# Substitutions in a nanobody against a Dabb family protein

Our target was a Dabb family protein from *Alicyclobacillus*.

Target sequence: MVEHVVLFKFGPHTTDEQMQECIEKAATLQDEIPGIVDFVAGRDFSGRNQGFQVGLTVRFKDREALDHYIPHPKHQEFVQYTLDIGRQDIIVLDFEI

Starting nanobody, numbered sequentially along the chain: EVQLVESGGGLVQPGGSLTLSCAASGSTSSIDYMAWYRQAPGKKRELVAGITRSGNPLYMDSVKGRFTISRDNAKNSVYLQMNSLRAEDTAVYYCAAIRISPYNDYDDTTYWGQGTLVTVSS

Co-folded model of the target and the binder:
């Protein structure tokens, strides 16, 4: 299995409501894109985030499921939404479990 | 720096078949994923089928069981076998090649072909 971890940094005009909507929209991807075993997203509560306020993890059955996820139109719509609400940076980690 | 050339489009009757081909040239060693998209008049471009570097396919529900995507990495080519064609399959079909960013999946590069028209009509 593959774990795909993403941390988002949003700009100063991005609201708490927009970040919550981002989390909710991300969660719908597991129902729309095949090969997802588990999906979790949330807002940082710790303050140790270095400006990355929202995180998500996506567990895929294998590397090929991740490879199909990336170009999937539902994922691309989500990527565009993150830009629309003010995404300034991300960090991505991919590892096998 | 990747060029994509589609071929094989044309006019076909309902229930007929066509094979689309797409040849990639240029900096092709960086291509991680290839796909076919289509755009019908007045509609948004939509994914039809994708294929990984290792040859693992994915199909949208509207074409599953009727279309087959395949890839020849030695020829840098991708193919779409379209069977049991319907009027709603009428569209311009675009080949796409995706280079996945070495940094993240939010900054990938997509290269597009010029499109090839498929018309399914009696």
């Amino acid at each position: 299995m593959v774990e795909h971890v993403v941390l988002f940094k949003f700009g100063p005009h991005t609201t708490d409501e927009q970040m919550q909507e981002c989390i909710e929209k991300a969660a719908t991807l597991q129902d729309e894109i095949p090969g997802i075993v588990d999906f979790v997203a949330g807002r940082d509560f710790s303050g140790r985030n270095q400006g990355f306020q929202v995180g998500l993890t996506v567990r895929f059955k294998d590397r090929e499921a991740l490879d199909h996820y990336i170009p999937h139109p539902k994922h691309q719509e989500f990527v565009q939404y993150t830009l629309d609400i003010g995404r300034q940076d991300i960090i991505v980690l991919d590892f096998e479990i | 720096e990747v060029q994509l050339v589609e071929s094989g489009g044309g006019l076909v009757q309902p229930g007929g078949s066509l094979t689309l081909s797409c040849a990639a040239s240029g900096s092709t060693s960086s291509i991680d994923y290839m796909a076919w998209y289509r755009q019908a008049p007045g509609k948004k471009r939509e994914l039809v089928a994708g294929i990984t570097r290792s040859g693992n396919p994915l199909y949208m529900d509207s074409v599953k069981g009727r279309f087959t995507i395949s890839r020849d990495n030695a020829k840098n080519s991708v193919y779409l076998q379209m069977n049991s064609l319907r009027a709603e399959d009428t569209a311009v079909y675009y080949c796409a090649a995706i280079r996945i960013s070495p940094y993240n999946d939010y900054d990938d590069t997509t290269y597009w072909g010029q499109g090839t028209l498929v018309t399914v009509s009696s």

Every structure and every verdict on binding here came from a computed prediction of the interface, and none was measured.

## 1. Ile51→Val

Let's begin in the nanobody's CDR2, with Ile51→Val. The original isoleucine only grazed His68 of the target.

This candidate was predicted to bind more tightly than the starting design, so it became the incumbent, the design to beat. Valine kept the branched, hydrophobic character with one carbon fewer, but it had no lasting contact with the target. The contacts did not explain the gain.

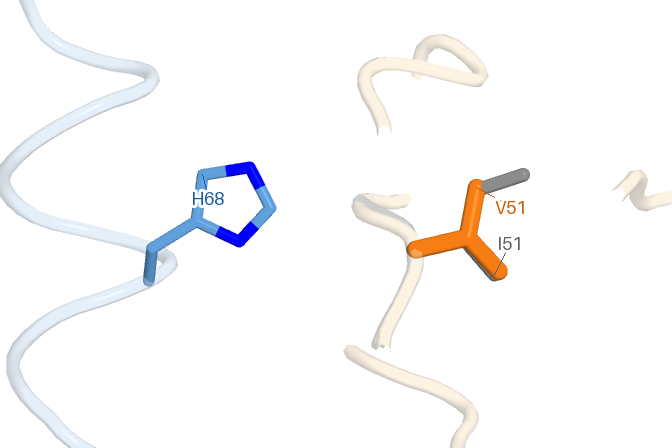
Ile51→Val near target His68, with the old side chain in gray, the new one in orange and target residues in blue. These views use one predicted model apiece and draw its polar contacts as dashes; the description keeps to bonds found in a majority of the models.

## 2. Ile100→Leu

In CDR3, Ile100 rested against the target's Ile70. The substitution Ile100→Leu kept the same atoms and moved the branch point.

It was predicted to be severely damaging, and the model could no longer place the nanobody reliably. We might infer that this hydrophobic contact depended on the shape of isoleucine, or that branching next to the backbone helped hold the loop.

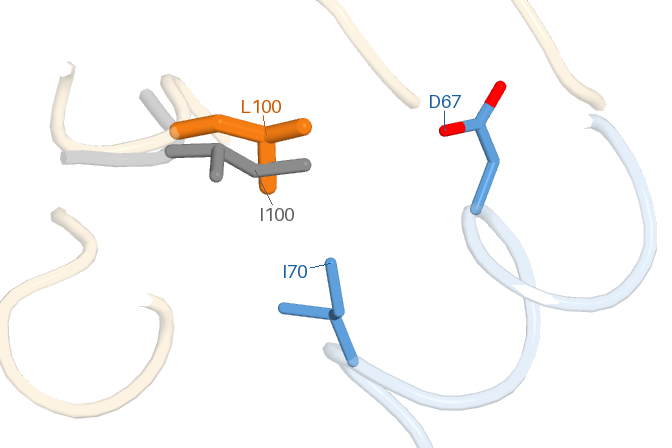
Ile100→Leu, shown with Asp67 and Ile70 of the target.

## 3. Tyr33→Phe

Now to CDR1, where Tyr33 hydrogen-bonded to the target's His68 and lay against both that histidine and Pro71. Tyr33→Phe removed just the hydroxyl.

The candidate was predicted to bind far more weakly than the incumbent. No dependable pose emerged, so there were no new contacts to read. Since the ring was still present, the lost hydrogen bond was the likeliest cause.

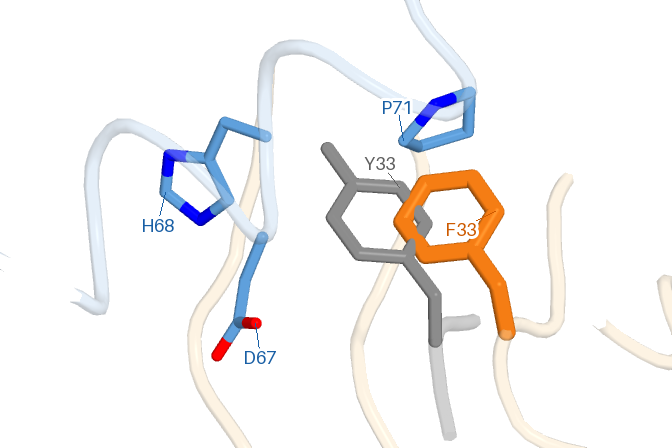
Tyr33→Phe beside target residues Asp67, His68 and Pro71.

## 4. Tyr106→Leu

Tyr106 of CDR3 reached a largely hydrophobic patch formed by the target's Val6, Phe8, Val79, Arg87 and Ile90. This candidate carried Tyr106→Leu.

The substitution was predicted to be tolerated, leaving things about level, and the incumbent stayed. Leucine met target Leu83 instead. Next door, the nanobody's Asp105 left target Ile70 and gained a salt bridge to Arg87. Those new interactions may have made up for the missing ring.

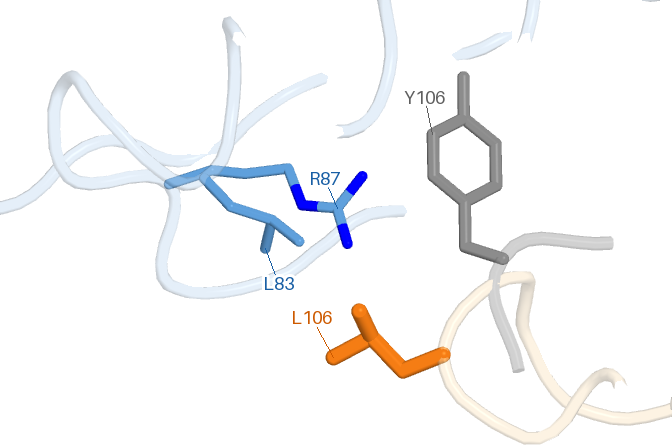
Tyr106→Leu with target Leu83 and Arg87, the old binder laid onto the new pose.

## 5. Gly50→His

Back in CDR2, Gly50→His put a ring where there had been no side chain. The glycine had made only glancing contact with target His68.

This was computed to be highly unfavorable, and the complex had no well-defined arrangement. There may have been too little room for a histidine between the nanobody's own side chains and the target helix.

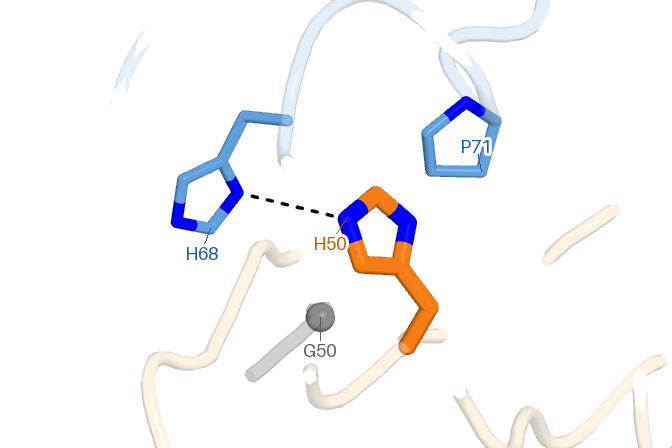
Gly50→His, with the target's His68 and Pro71.

## 6. Thr52→Ser

Two positions along, Thr52 hydrogen-bonded to the target's Glu64 and leaned on Asp67 and His68. Thr52→Ser retained the hydroxyl and dropped the methyl group.

That change was expected to reduce affinity sharply, and it left the binding mode uncertain. Notice that serine could in principle have made the same hydrogen bond. The methyl probably mattered, either by filling space against the helix or by keeping the hydroxyl properly aimed.

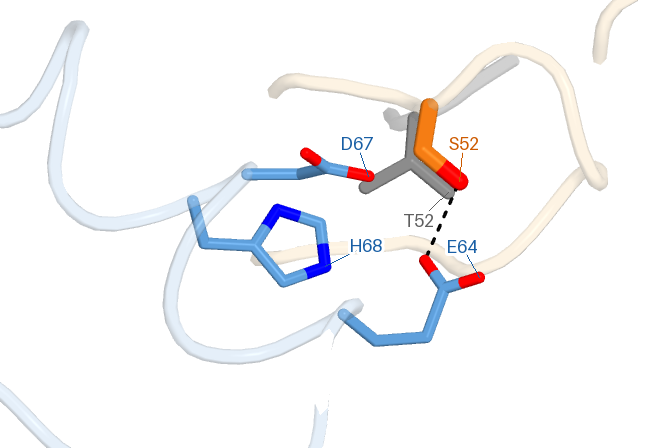
Thr52→Ser alongside target Glu64, Asp67 and His68.

## 7. Leu58→Ser

Leu58, at the far end of CDR2, nestled against Pro34 and His68 of the target. With Leu58→Ser, it became small and polar.

Much weaker binding was predicted, with no trustworthy pose. Proline and histidine rings both offer surfaces that a hydrophobic side chain can cover, and serine was presumably too short to span them.

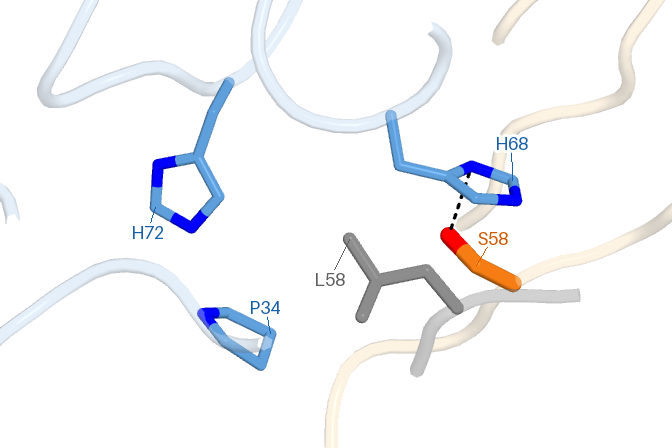
Leu58→Ser and the target's Pro34, His68 and His72.

## 8. Asp105→Pro

Consider Asp105 in CDR3, which hydrogen-bonded to target His4 and touched Ile70. Asp105→Pro removed its charge and constrained the backbone.

The result was computed to be about neutral, so the incumbent kept its aspartate. Proline settled against target Val92. Meanwhile the nanobody's Tyr106 gave up Arg87, came against His4 and His75, and formed its own hydrogen bond to His4. The neighbor seemed to have taken over part of the aspartate's job.

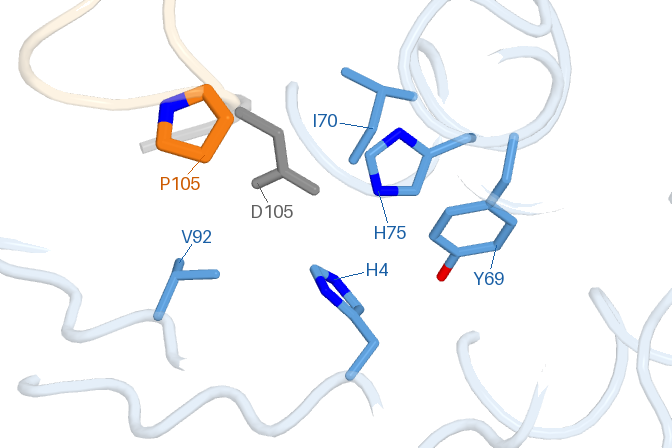
Asp105→Pro among target residues His4, Tyr69, Ile70, His75 and Val92.

## 9. Tyr33→Ala

Tyr33→Ala cut the CDR1 tyrosine back to a methyl group. The full side chain had contacted target Pro71 and His68, with a hydrogen bond to the latter.

The substitution was predicted to be very damaging, and no convincing complex was modelled. Alanine offered neither the ring nor the hydroxyl, so it most likely left this part of the target out of reach.

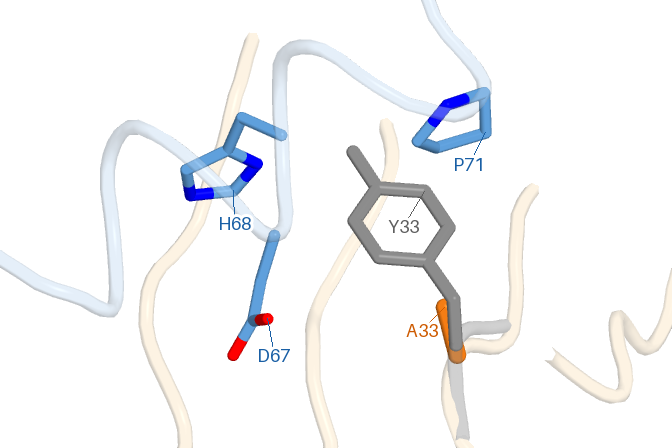
Tyr33→Ala laid onto the earlier design's pose, with target Asp67, His68 and Pro71.

## 10. Asp105→Ser

This candidate carried Asp105→Ser, putting a small, uncharged polar group where the CDR3 aspartate had bonded to target His4 and met Ile70.

It was predicted to bind more weakly, and its placement on the target was unclear. Loss of charge alone was an unlikely explanation, because proline had been tolerated. Perhaps serine gave up the aspartate's interactions without supplying proline's rigidity or nonpolar surface.

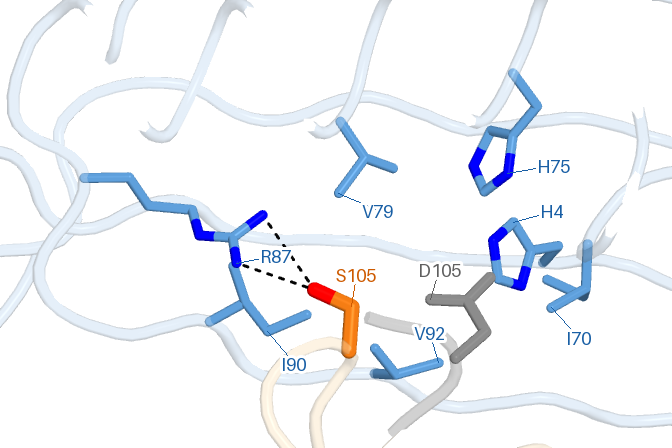
Asp105→Ser with target His4, Ile70, His75, Val79, Arg87, Ile90 and Val92.

## 11. Pro57→Ala

Pro57 in CDR2 did little more than brush the target's His68. Pro57→Ala replaced its ring with a simple methyl.

Affinity was expected to fall steeply, and the prediction did not settle on a pose. So slight a contact could hardly account for that. Proline restricts the backbone, though, and here it may have positioned its neighbors, Asn56 and Leu58, which both engaged the target.

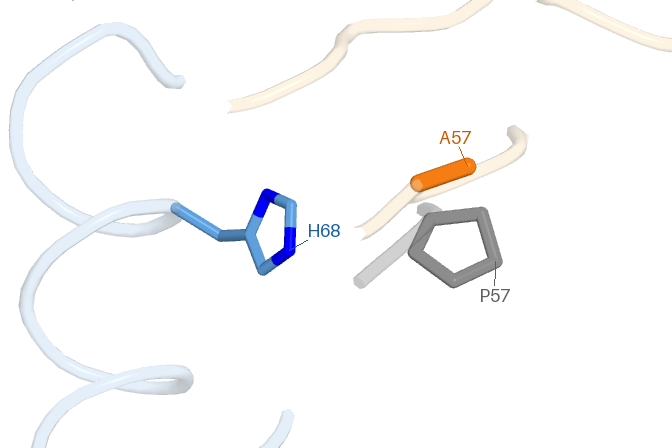
Pro57→Ala next to His68 of the target.

## 12. Asn56→Ser

Asn56 in CDR2 lay against target Glu64 and hydrogen-bonded to His68 through both backbone and side chain. Asn56→Ser shortened it while keeping it polar.

The substitution was predicted to be advantageous, and this candidate, carrying Val51 and Ser56, became the incumbent. Serine preserved those interactions and added a hydrogen bond to Glu64. A compact hydroxyl may have fitted more comfortably than an amide beside these two target residues, a helical turn apart.

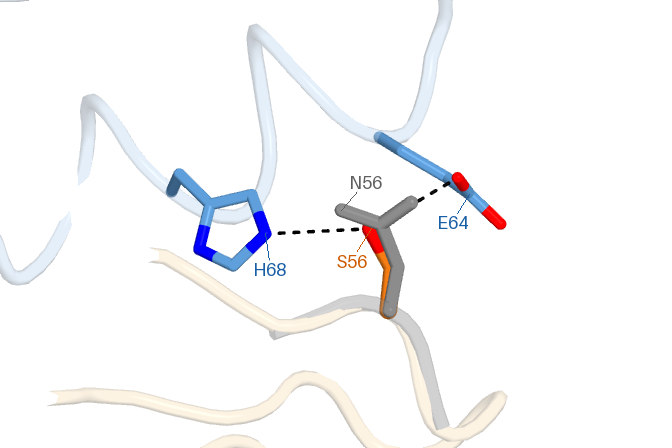
Asn56→Ser, shown with target Glu64 and His68.

## 13. Ser56→Trp

At the same position, Ser56→Trp exchanged the serine that bonded to target Glu64 and His68 for a broad aromatic side chain.

Against the new incumbent, this was computed to be strongly unfavorable. The nanobody had no reliable docking position. Asparagine and serine had both been accommodated, which suggested a confined polar site where an indole was too bulky.

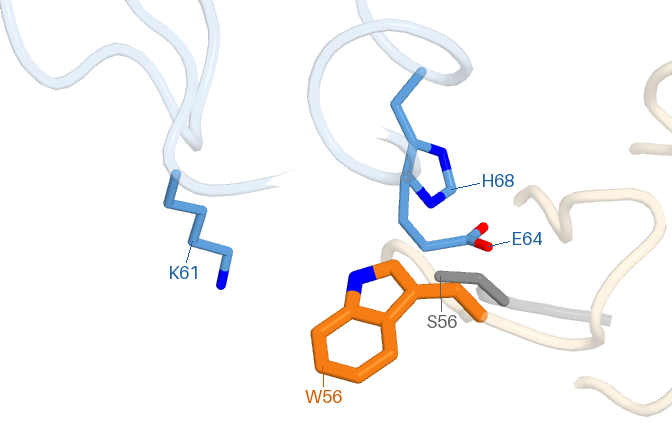
Ser56→Trp near the target's Lys61, Glu64 and His68.

## 14. Tyr106→Val

Return with me to CDR3 and the tyrosine that contacted target Val6, Phe8, Val79, Arg87 and Ile90. This time the substitution was Tyr106→Val.

It was expected to reduce affinity. Valine only skimmed Arg87, and the nanobody's Asp105 lost its contact with target Ile70. Leucine had found another partner and come with a new salt bridge, whereas valine was apparently too short to bring such compensation.

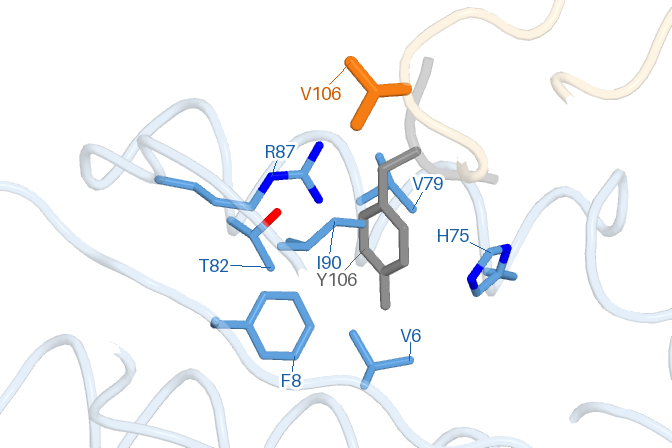
Tyr106→Val with target Val6, Phe8, His75, Val79, Thr82, Arg87 and Ile90.

## 15. Pro102→Glu

Pro102, also in CDR3, had no persistent contact with the target. Pro102→Glu introduced a flexible, negatively charged side chain.

The prediction was for weaker binding. Glutamate found no stable partner on the target either, so the contacts offered no explanation. Freeing the backbone, or adding charge to an already acidic loop, may have disturbed the loop's shape.

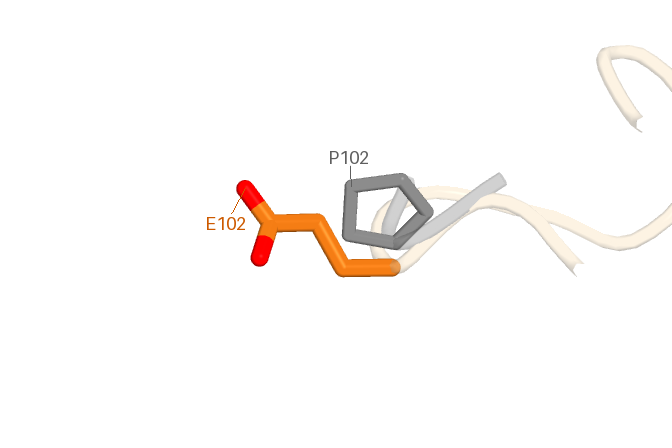
Pro102→Glu, with no target residue close enough to be drawn.

## 16. Tyr33→His

Tyr33→His placed a smaller aromatic ring, also capable of hydrogen bonding, in CDR1. The tyrosine had bonded to target His68 while resting on it and on Pro71.

This candidate was predicted to bind much more weakly, and its pose was unresolved. Histidine's nitrogens lie closer to the backbone than tyrosine's hydroxyl does, so the position probably needed a polar group at a particular reach.

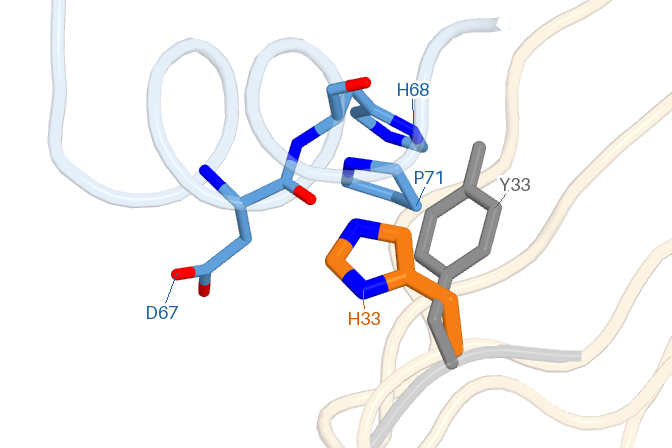
Tyr33→His laid onto the earlier design's pose, beside target Asp67, His68 and Pro71.

## 17. Tyr33→Leu

With Tyr33→Leu, an aliphatic side chain replaced the same tyrosine, the partner of target His68 and Pro71.

The change was computed to be deeply unfavorable, with no credible binding geometry. Hydrophobic bulk did not appear to be enough. Taken with phenylalanine, alanine and histidine, leucine pointed to a need for the tyrosine ring with its hydroxyl at the tip.

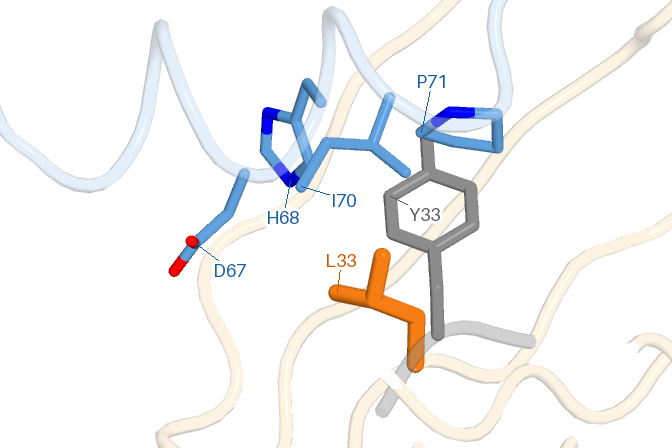
Tyr33→Leu and target residues Asp67, His68, Ile70 and Pro71.

## 18. Leu58→Tyr

Leu58→Tyr enlarged the CDR2 side chain that sat against the target's Pro34 and His68, and made it aromatic.

This was expected to reduce affinity greatly, and the model gave no firm placement. Remember that serine had also fared badly here. A medium-sized hydrophobic residue seemed to suit the space, with serine leaving a gap and tyrosine crowding it.

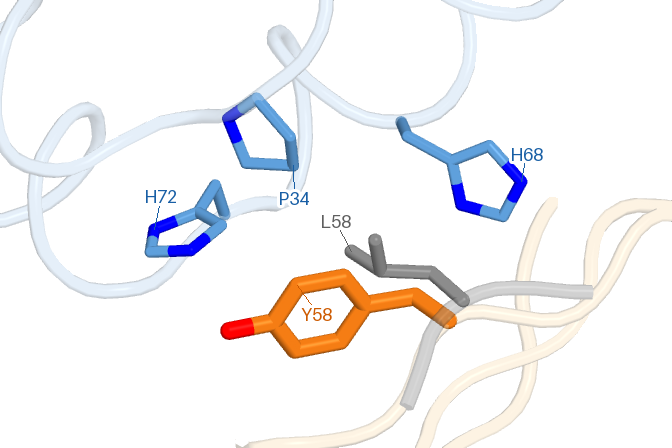
Leu58→Tyr beside Pro34, His68 and His72 of the target.

## 19. Asp108→Leu

In CDR3, Asp108 made only marginal contact with target Ile70. Asp108→Leu swapped its carboxylate for a hydrophobic group of similar shape.

The substitution was expected to enhance affinity substantially, and the candidate became the incumbent. Leucine fitted against the target's Ile70, Pro71 and Gln76, probably covering a mostly nonpolar surface that had little to offer a charge. Elsewhere, the nanobody's Tyr106 gained contact with target His75. Its Asp105 also came close to target Asp94, a pairing of like charges whose cost was apparently outweighed.

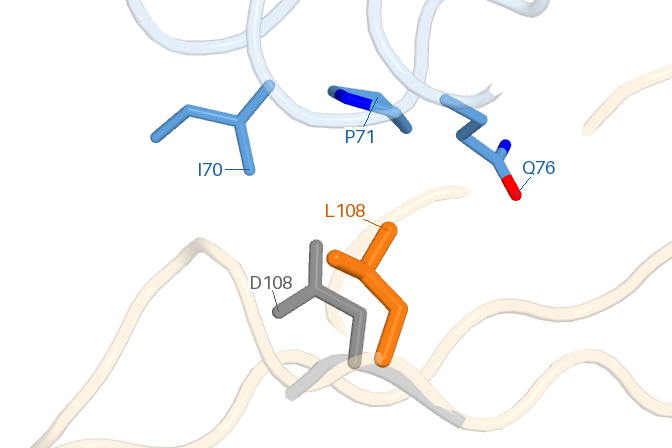
Asp108→Leu with the target's Ile70, Pro71 and Gln76.

## What the predictions favored

The best design overall combined Ile51→Val, Asn56→Ser and Asp108→Leu. It was predicted to bind far more tightly than the starting nanobody, through a confidently modelled interface.

Final sequence: EVQLVESGGGLVQPGGSLTLSCAASGSTSSIDYMAWYRQAPGKKRELVAGVTRSGSPLYMDSVKGRFTISRDNAKNSVYLQMNSLRAEDTAVYYCAAIRISPYNDYDLTTYWGQGTLVTVSS

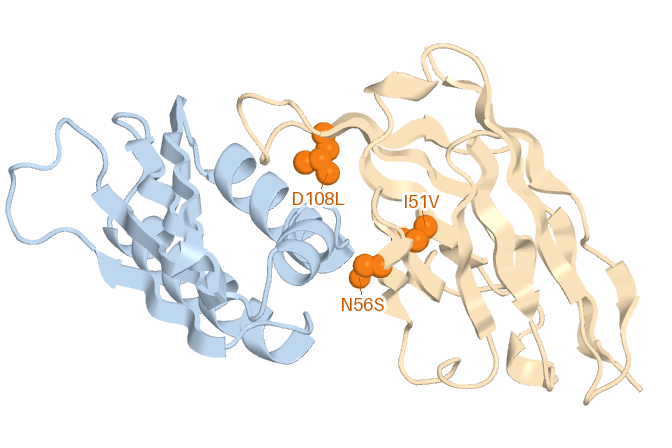
The whole final complex, with the target in pale blue, the binder in pale orange and the side chains that differ from the start as orange spheres.

So what did this target want from a binder? Around its Glu64, Asp67 and His68, the predictions favored a precise fit from CDR1 and CDR2. That meant tyrosine at nanobody position 33, threonine at 52, a small polar residue at 56, preferably serine, and leucine at 58, while Ser54 supplied a hydrogen bond to Glu64. Gly50, Val51 and Pro57 were preferred too, despite little or no direct contact, perhaps because they shaped the loop.

Around the target's Ile70 and Pro71, the predictions favored branched hydrophobic side chains from CDR3: Ile98, Ile100 and Leu108. The framework's Tyr37 and Leu47 extended that surface to target Pro73. Toward the target's strands there was more latitude. Nanobody position 106 accepted tyrosine or leucine, and 105 accepted aspartate or proline, although valine at 106 and serine at 105 were computed to be unfavorable.

If you design against this surface, the predictions argue against adding bulk at binder positions 50, 56 or 58, trimming 52 or 58, and replacing Pro57 or Pro102. They also warn against assuming that a close chemical relative can stand in for Tyr33 or Ile100. They favor preserving the hydrogen bonds and snug fit around target His68, and covering Ile70 and Pro71 with well-shaped hydrophobic side chains.